A helical minibinder against a Claveliimonas bilis cupin domain-containing protein

The starting design is a 93-residue, four-helix minibinder that lays its first helix along a largely hydrophobic surface of a cupin domain-containing protein from Claveliimonas bilis. All structures and outcomes here come from computational prediction rather than measurement, and real binding may differ.

Target sequence: MKKESLHEINQYEDKMFPIGMYVATRDSIIPPGRGYRDFHWHEELQITLVLRGELTIRIHTEDYILEKGEAVFFNRNLLHAITWLSEDGKYVSINFPDCLLGFFPGSRMEQEAVIPYIGGDAFKAVKLRRKNNWQRESILKILPAPLEKRKHLW

Starting binder sequence: GKSKEEVIDFYLKWVIILIYAALAAKFPEEIDEYKKLVKEILDEFDVDEKDELYKLFVEFVENYKDYSEEKRKKLLKKIRKAGSKLFDKEMDR

A model of the two together, with the target as the first chain:
């Protein structure tokens, strides 16, 4: 969080709909960017989902161990890195700014949900719950085969 | 009021719908699959095919990639407004 040299600046093709998606293995990240064992921070919120194998991601001061089909959602401006990825490991990270959640300036969502939680210290990271499996299954459906070759979502 | 967990659950549902809609708009060969997935999440909010929000996501999925920048802005503004109404309804439930 503190070193500017670790600040990852994301660019989007469509600034009105800024969602980034990065698929990675030990040997590559698509689109090109920061990868395995590469601590960084950014202003975007992030979902990291394991597609194959398993990984450990360090977010701030906590380690999260994720197996295939597990994910973590975490807050902005947190130093993080994949500190271990199995040899066959594959994961996707989805980055998006908090403005996508707020709807518009002054909305109830912005004031009651975004500012108190995203703009404060209410949470850092949460492993996505498996109740009824909808969260994990919904995220897993994001990645049809053509998307694995995709460099940018928009 | 709603718990942190309920708020985060809403965040994720909203972001996932946006991602499905974006994928549908970007990869037209898979449009029917992603429209179905958008509908599945909207059904959890009791948003059916008659609701403005559903119709706006269908418009997004079918047209967004071909829209001018001005039309994209207008559609996204409508989606944000309709999404805000959904949030307000869910928070008052």
């Amino acid at each position: 969080m503190k070193k500017e040299s670790l600040h990852e600046i994301n660019q989007y093709e469509d600034k009105m709909f800024p969602i980034g998606m990065y698929v990675a293995t030990r040997d590559s990240i698509i689109p090109p960017g920061r990868g395995y064992r590469d601590f960084h921070w950014h202003e975007e919120l992030q979902i990291t989902l394991v597609l194959r194998g398993e990984l450990t991601i360090r977010i701030h001061t906590e380690d999260y161990i994720l197996e295939k089909g597990e994910a973590v959602f975490f807050n902005r401006n947190l130093l993080h890195a994949i500190t271990w990825l199995s040899e066959d490991g594959k994961y996707v990270s989805i980055n998006f700014p908090d403005c996508l959640l707020g709807f518009f300036p002054g909305s109830r969502m912005e004031q009651e949900a975004v500012i108190p939680y995203i703009g404060g210290d209410a949470f850092k990271a949460v492993k996505l719950r498996r109740k009824n499996n909808w969260q994990r299954e919904s995220i897993l459906k994001i990645l049809p085969a053509p998307l694995e070759k995709r460099k940018h979502l928009w | 009021g709603k718990s942190k967990e309920e708020v985060i659950d809403f965040y994720l549902k909203w972001v996932i719908i946006l991602i499905y809609a974006a994928l549908a708009a970007k990869f037209p060969e898979e449009i029917d699959e992603y429209k179905k997935l958008v509908k599945e999440i909207l059904d959890e909010f009791d948003v059916d095919e008659k609701d403005e929000l559903y119709k706006l996501f269908v418009e997004f999925v079918e047209n967004y990639k071909d829209y001018s920048e001005e039309k994209r802005k207008k559609l996204l503004k409508k989606i944000r407004k309709a999404g805000s109404k959904l949030f307000d309804k869910e928070m008052d439930r």

On helix 1, binder I8, Y11, L12, V15, I16 and I19 meet target side chains that include F73, I94, F96, L101 and W134. Helix 4 runs from target M16 and F17 past F103 to R108, with salt bridges from binder R72 to target D14 and from binder D92 to target R108. Each mutant is made from and compared with the working design, the best so far, which is initially this sequence.

L23M, in helix 1, leaves computed binding about the same. Leucine contacts target L147 and L153, while methionine keeps L147 and exchanges L153 for M21, apparently an even hydrophobic trade. Like every mutant that brings no gain, it is set aside.

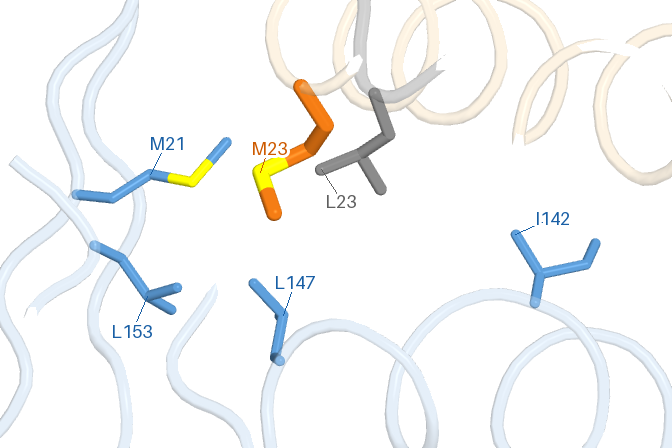
L23M beside target M21, I142, L147 and L153, with the old side chain gray, the new one orange and target residues blue. Dashes in these pictures mark polar contacts in a single prediction; the text follows the consensus of the predictions, so the two can differ.

K26E in helix 1, Y34M in helix 2 and F87W in helix 4 are together predicted to be tolerated, without a gain. Binder position 26 loses its salt bridge to target E13 and most of its contact with W154, and position 34 stays marginal. The tryptophan meets the same target residues as the phenylalanine: F103, R108, M109 and A113.

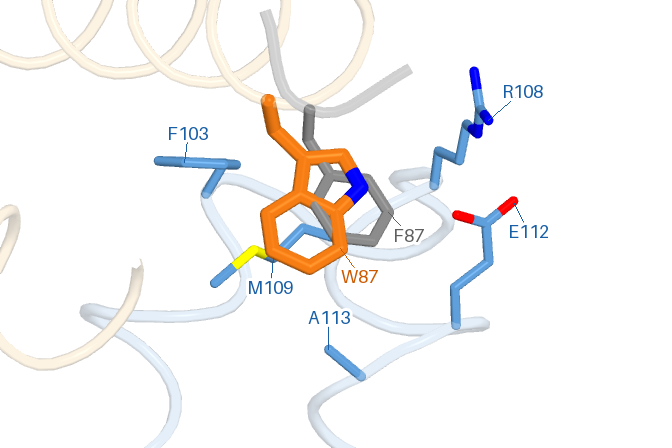
F87W with target F103, R108, M109, E112 and A113.

Y64W, in helix 3, makes little difference to predicted binding. Both rings can donate a hydrogen bond, and both do so to target D14, which may explain the tolerance. The ring's other contacts shift from target W154 to D14 and F17.

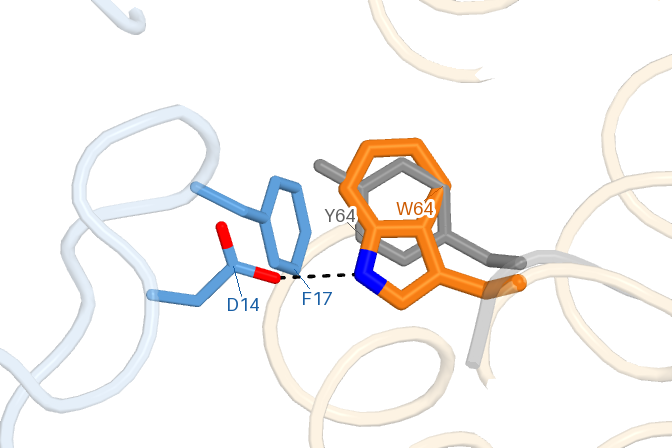
Y64W near target D14 and F17, with the old binder overlaid on the new pose.

E69A, in helix 4, is neutral in the calculation. Glutamate rests against target M16, which alanine hardly reaches, and the salt bridge from binder K26 to target E13 also disappears. Neither interaction seems essential.

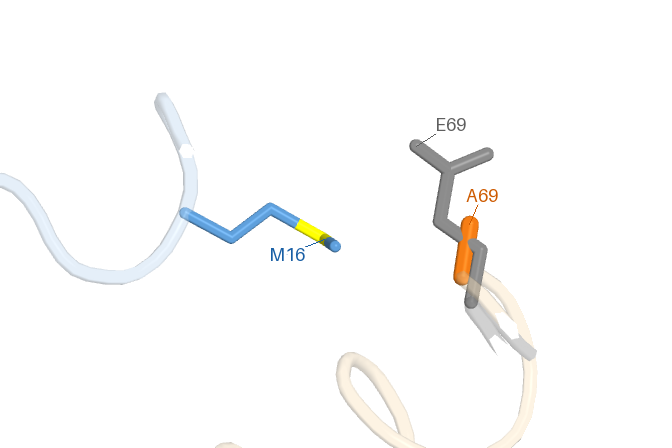
E69A beside target M16.

Y20H, in helix 1, gives a predicted gain. Tyrosine lies against target S138 and I142 and hydrogen-bonds to the S138 backbone, whereas histidine sits against I142 and L143. Nearby, binder D9 gains a salt bridge to target R136, and binder K13 moves from target W134 to Q135 and I139, although salt bridges to target E13 and K141 are lost. The smaller polar ring may let this stretch of the target settle more comfortably against helix 1. This mutant becomes the working design.

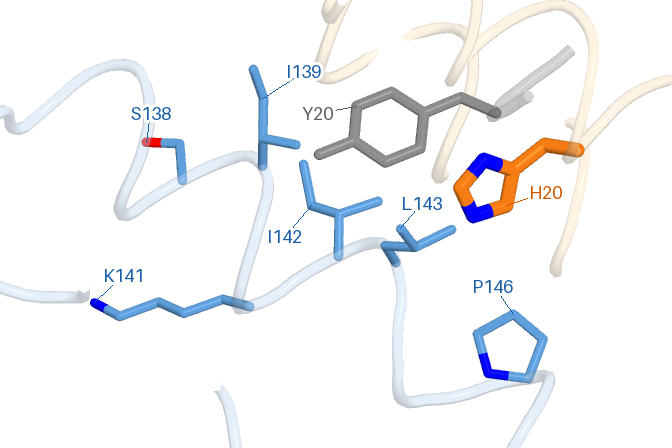
Y20H among target S138, I139, K141, I142, L143 and P146.

With V15I, in helix 1, computed binding holds steady. The extra methyl group reaches target L100 while contact with F96 remains, but binder Y34 loses a hydrogen bond to target R150. The working design keeps valine.

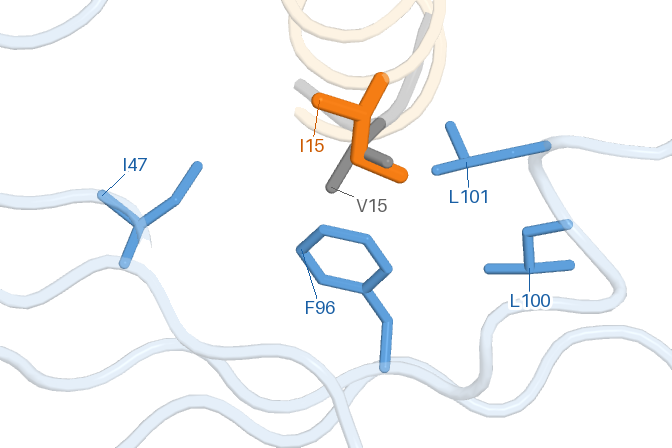
V15I with target I47, F96, L100 and L101.

The mutant combining E5R and I8Y in helix 1 with E30Q in the following loop is predicted to bind worse and is dropped. Binder position 5 only grazes the target either way, and the tyrosine keeps isoleucine's contacts with target F73 and F123 while adding Y117. Uncharged glutamine gives up salt bridges to target K149 and R150. Binder D9, L12 and K13 also lose their contacts with target R136, L128 and I139, respectively. Lost charge pairing or a disturbed helix 1 could be responsible, but the effects cannot be separated.

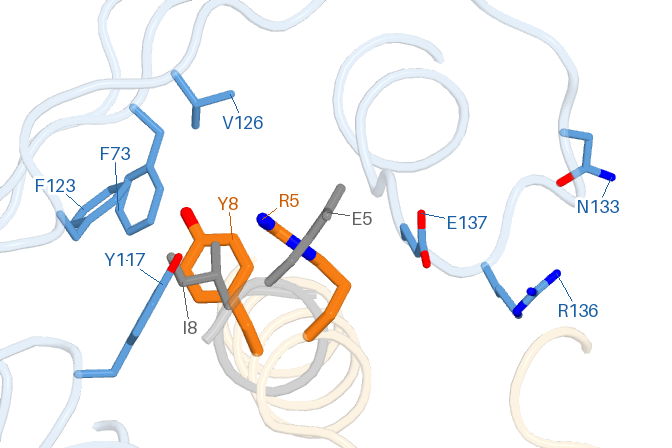
I8Y and E5R with target F73, Y117, F123, N133 and R136.

I16F, in helix 1, brings no clear predicted change and is not adopted. Isoleucine touches target I139 and L143, and the ring touches I47, I139 and I142. Changes elsewhere may cancel out: binder R80 gains a hydrogen bond to the target backbone at M16, while binder W14 loses one at target L100.

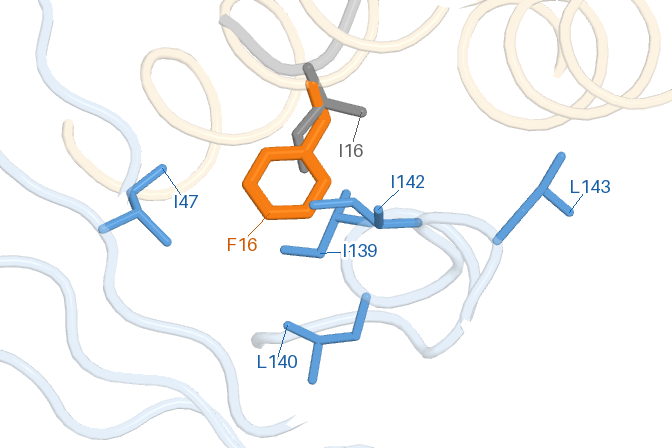
I16F among target I47, I139, I142 and L143.

Computed binding goes down when I16Y and L18F in helix 1 are combined with Y64R in helix 3. The tyrosine adds target I47 to the existing I139 and L143 contacts, and the phenylalanine keeps target F17 but loses L100. Arginine replaces the hydrogen bond to target D14 with a salt bridge. Binder I19 and H20 lose contact with target L143 and I142, respectively. A hydroxyl in hydrophobic surroundings may be costly, though no single mutation can be blamed, and none is kept.

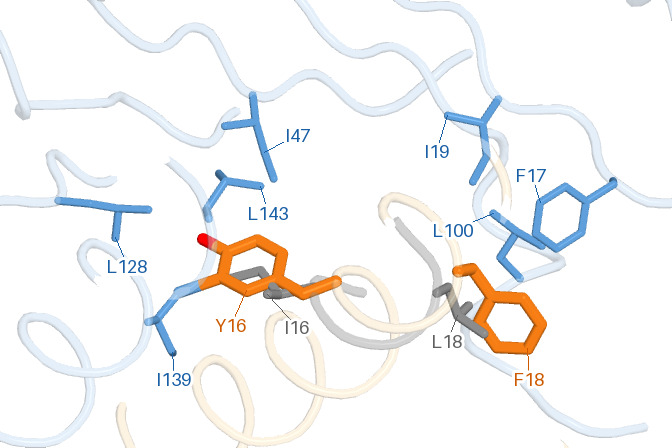
I16Y and L18F with target F17, I47, L100, I139 and L143.

A22G, in helix 1, is predicted to be tolerated but offers no advantage. Removing the methyl group weakens contact with target F17, while the salt bridge from binder K26 to target E13 returns, perhaps in compensation.

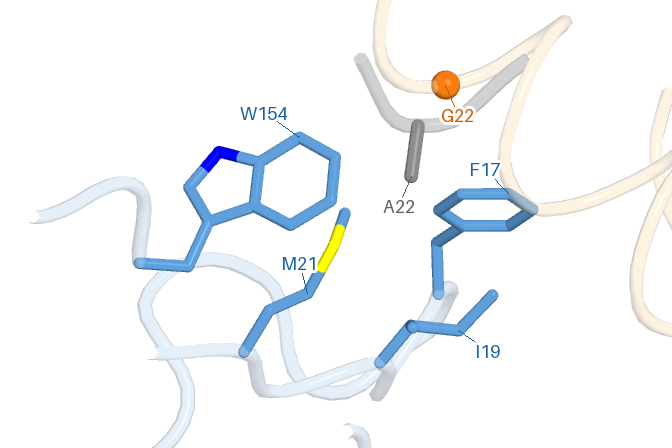
A22G near target F17, I19, M21 and W154.

Y11M, in helix 1, is favored by the calculation. Methionine retains contact with target L101, M109, A113 and I118, giving up F73 and tyrosine's hydrogen bond to the A113 backbone. Binder K4 and D9 gain contacts, while binder F10 and W14 lose some. The contacts alone do not explain the gain, though a flexible nonpolar chain may fit this hydrophobic site better than a rigid phenol. Y11M joins Y20H in the working design.

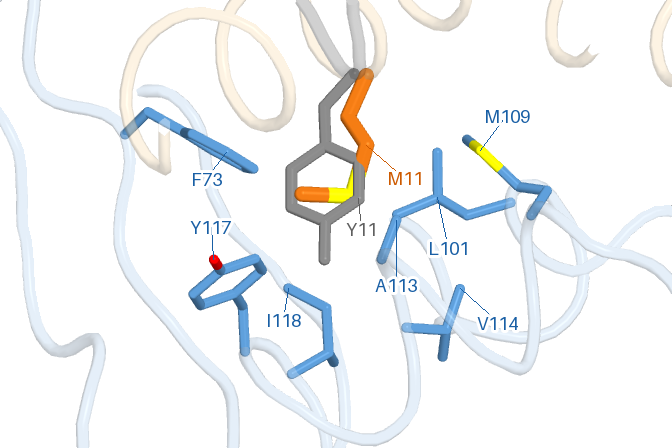
Y11M among target F73, L101, M109, A113 and I118.

The loop mutation E30Q, on its own, leaves predicted binding essentially unchanged. A salt bridge to target R150 gives way to contact with P146, suggesting that this charge pair is dispensable in the working design.

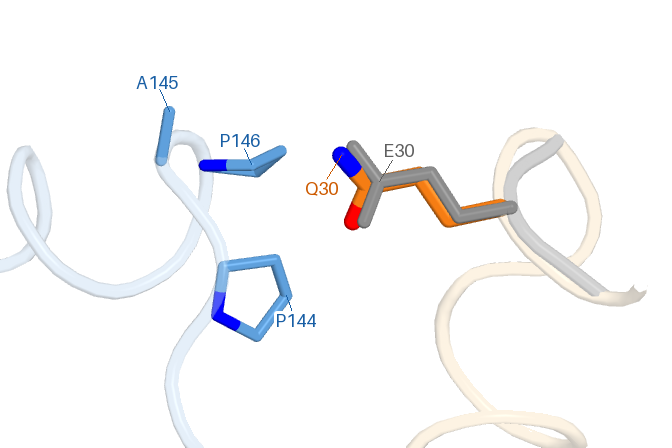
E30Q near target P144, A145 and P146, with the old binder overlaid on the new pose.

For K73R, in helix 4, the calculation shows neither gain nor loss. Both long, positively charged side chains lie against target M16, and no new interaction appears.

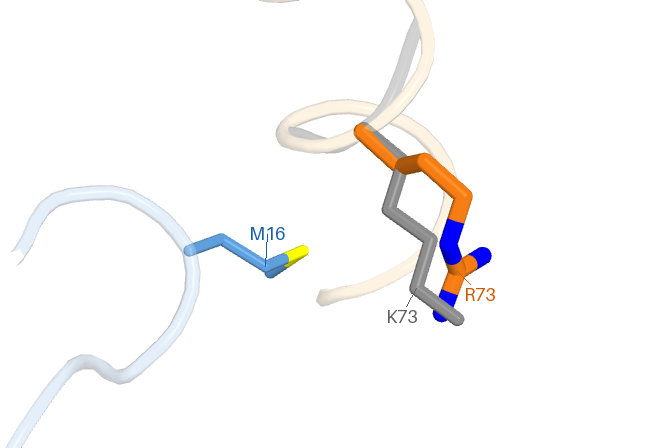
K73R beside target M16.

E30N, in the loop, is predicted to bind about as well as the working design. The short amide loses the salt bridge to target R150 and finds no lasting partner. Binder E29 also loses its bridge to R150, and binder L23 and F27 shed hydrophobic contacts, so this edge of the interface appears forgiving.

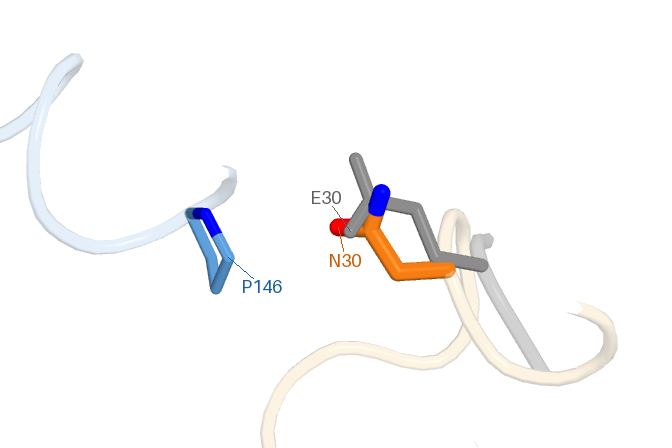
E30N near target P146, with the old binder overlaid on the new pose.

Combining V15I and I16F in helix 1 with E30Q in the loop makes computed binding go up. Binder position 15 keeps target F96 and trades L101 for L100. Position 16 leaves target I139 and L143 for I47, L128, W134 and S138, and position 30 swaps its salt bridge with target R150 for contact with P144. Binder L12 now reaches target W134, and binder H20 hydrogen-bonds to target S138. Each mutation was neutral alone, although V15I and I16F were tried before Y11M. The gain may therefore reflect side chains fitting jointly, with each other or with binder M11. All three enter the working design.

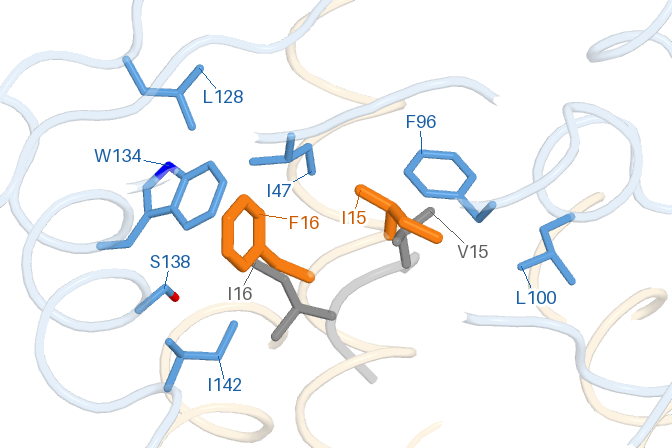
I16F and V15I with target I47, F96, L100, L128, W134 and S138.

S84R, in helix 4, has no appreciable effect on predicted binding. Arginine keeps serine's contacts with target F103 and F104 and extends to S107, while binder K77, R80 and K81 also meet F104. The added contact brings no evident benefit.

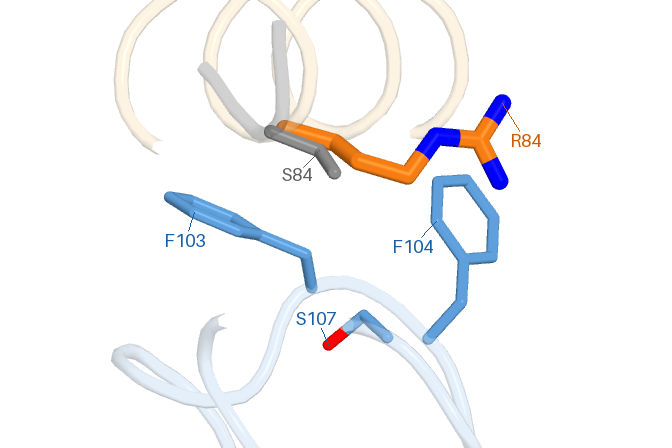
S84R with target F103, F104 and S107.

H20I in helix 1, F60Y in helix 3 and M91W in helix 4 are together predicted to be damaging. Isoleucine cannot form histidine's hydrogen bond to target S138 and makes no persistent contact. The tyrosine keeps target F17 but loses W154, and the tryptophan leaves target R108 to hydrogen-bond with E112. Binder F10, F16 and L18 also lose hydrophobic contacts. Disruption around target S138 is a plausible cause, but it is not isolated, and the mutant is discarded.

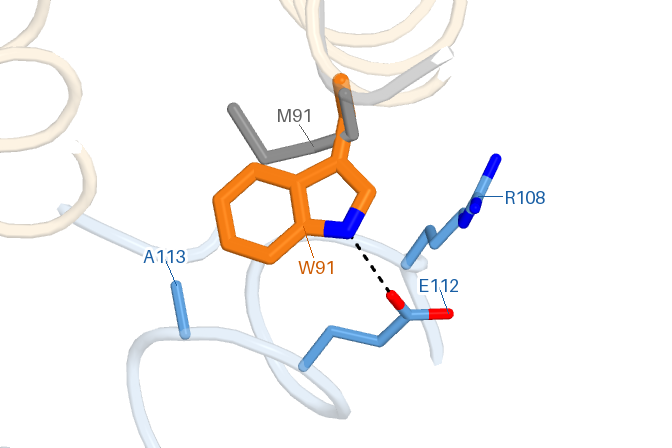
M91W with target R108, E112 and A113.

The best design overall carries Y11M, V15I, I16F, Y20H and E30Q. It is predicted to bind far better than the starting design, and its interface is modelled with confidence.

Final binder sequence: GKSKEEVIDFMLKWIFILIHAALAAKFPEQIDEYKKLVKEILDEFDVDEKDELYKLFVEFVENYKDYSEEKRKKLLKKIRKAGSKLFDKEMDR

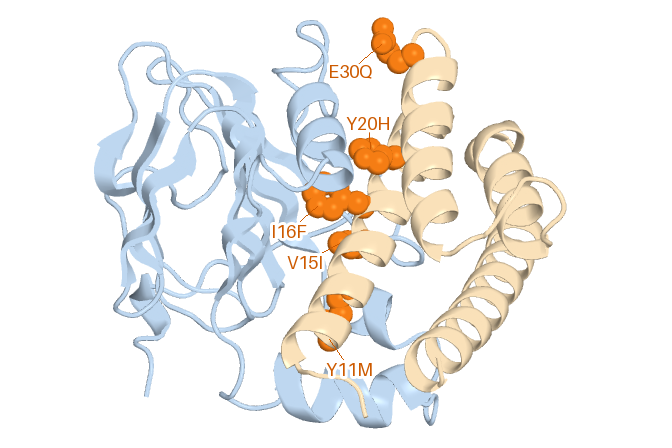
The final complex, with the target pale blue, the binder pale orange and the side chains that differ from the start as orange spheres.

The predictions favor a closely fitted hydrophobic face on helix 1. Binder I8 and L12 cover target F73, and methionine is preferred to tyrosine at binder position 11, against target L101, A113 and I118. Binder I15 by target F96 and binder F16 by target I47 and W134 are favored as a set with Q30. At binder position 20, the preference is for histidine, a small polar ring that can hydrogen-bond to target S138.

Around this core, the favored design keeps binder F60 and L76 on target F17, an aromatic residue at position 87 by target M109, a hydrogen-bond donor at position 64 for target D14, and binder R72 and D92 paired with target D14 and R108. Changing peripheral side chains alone brings no predicted gain, even when it adds contact. The combinations to avoid are those that put larger aromatics at binder position 8, or at 16 and 18, or remove H20, while stripping neighboring helix 1 contacts, though each of these warnings rests on several mutations made at once.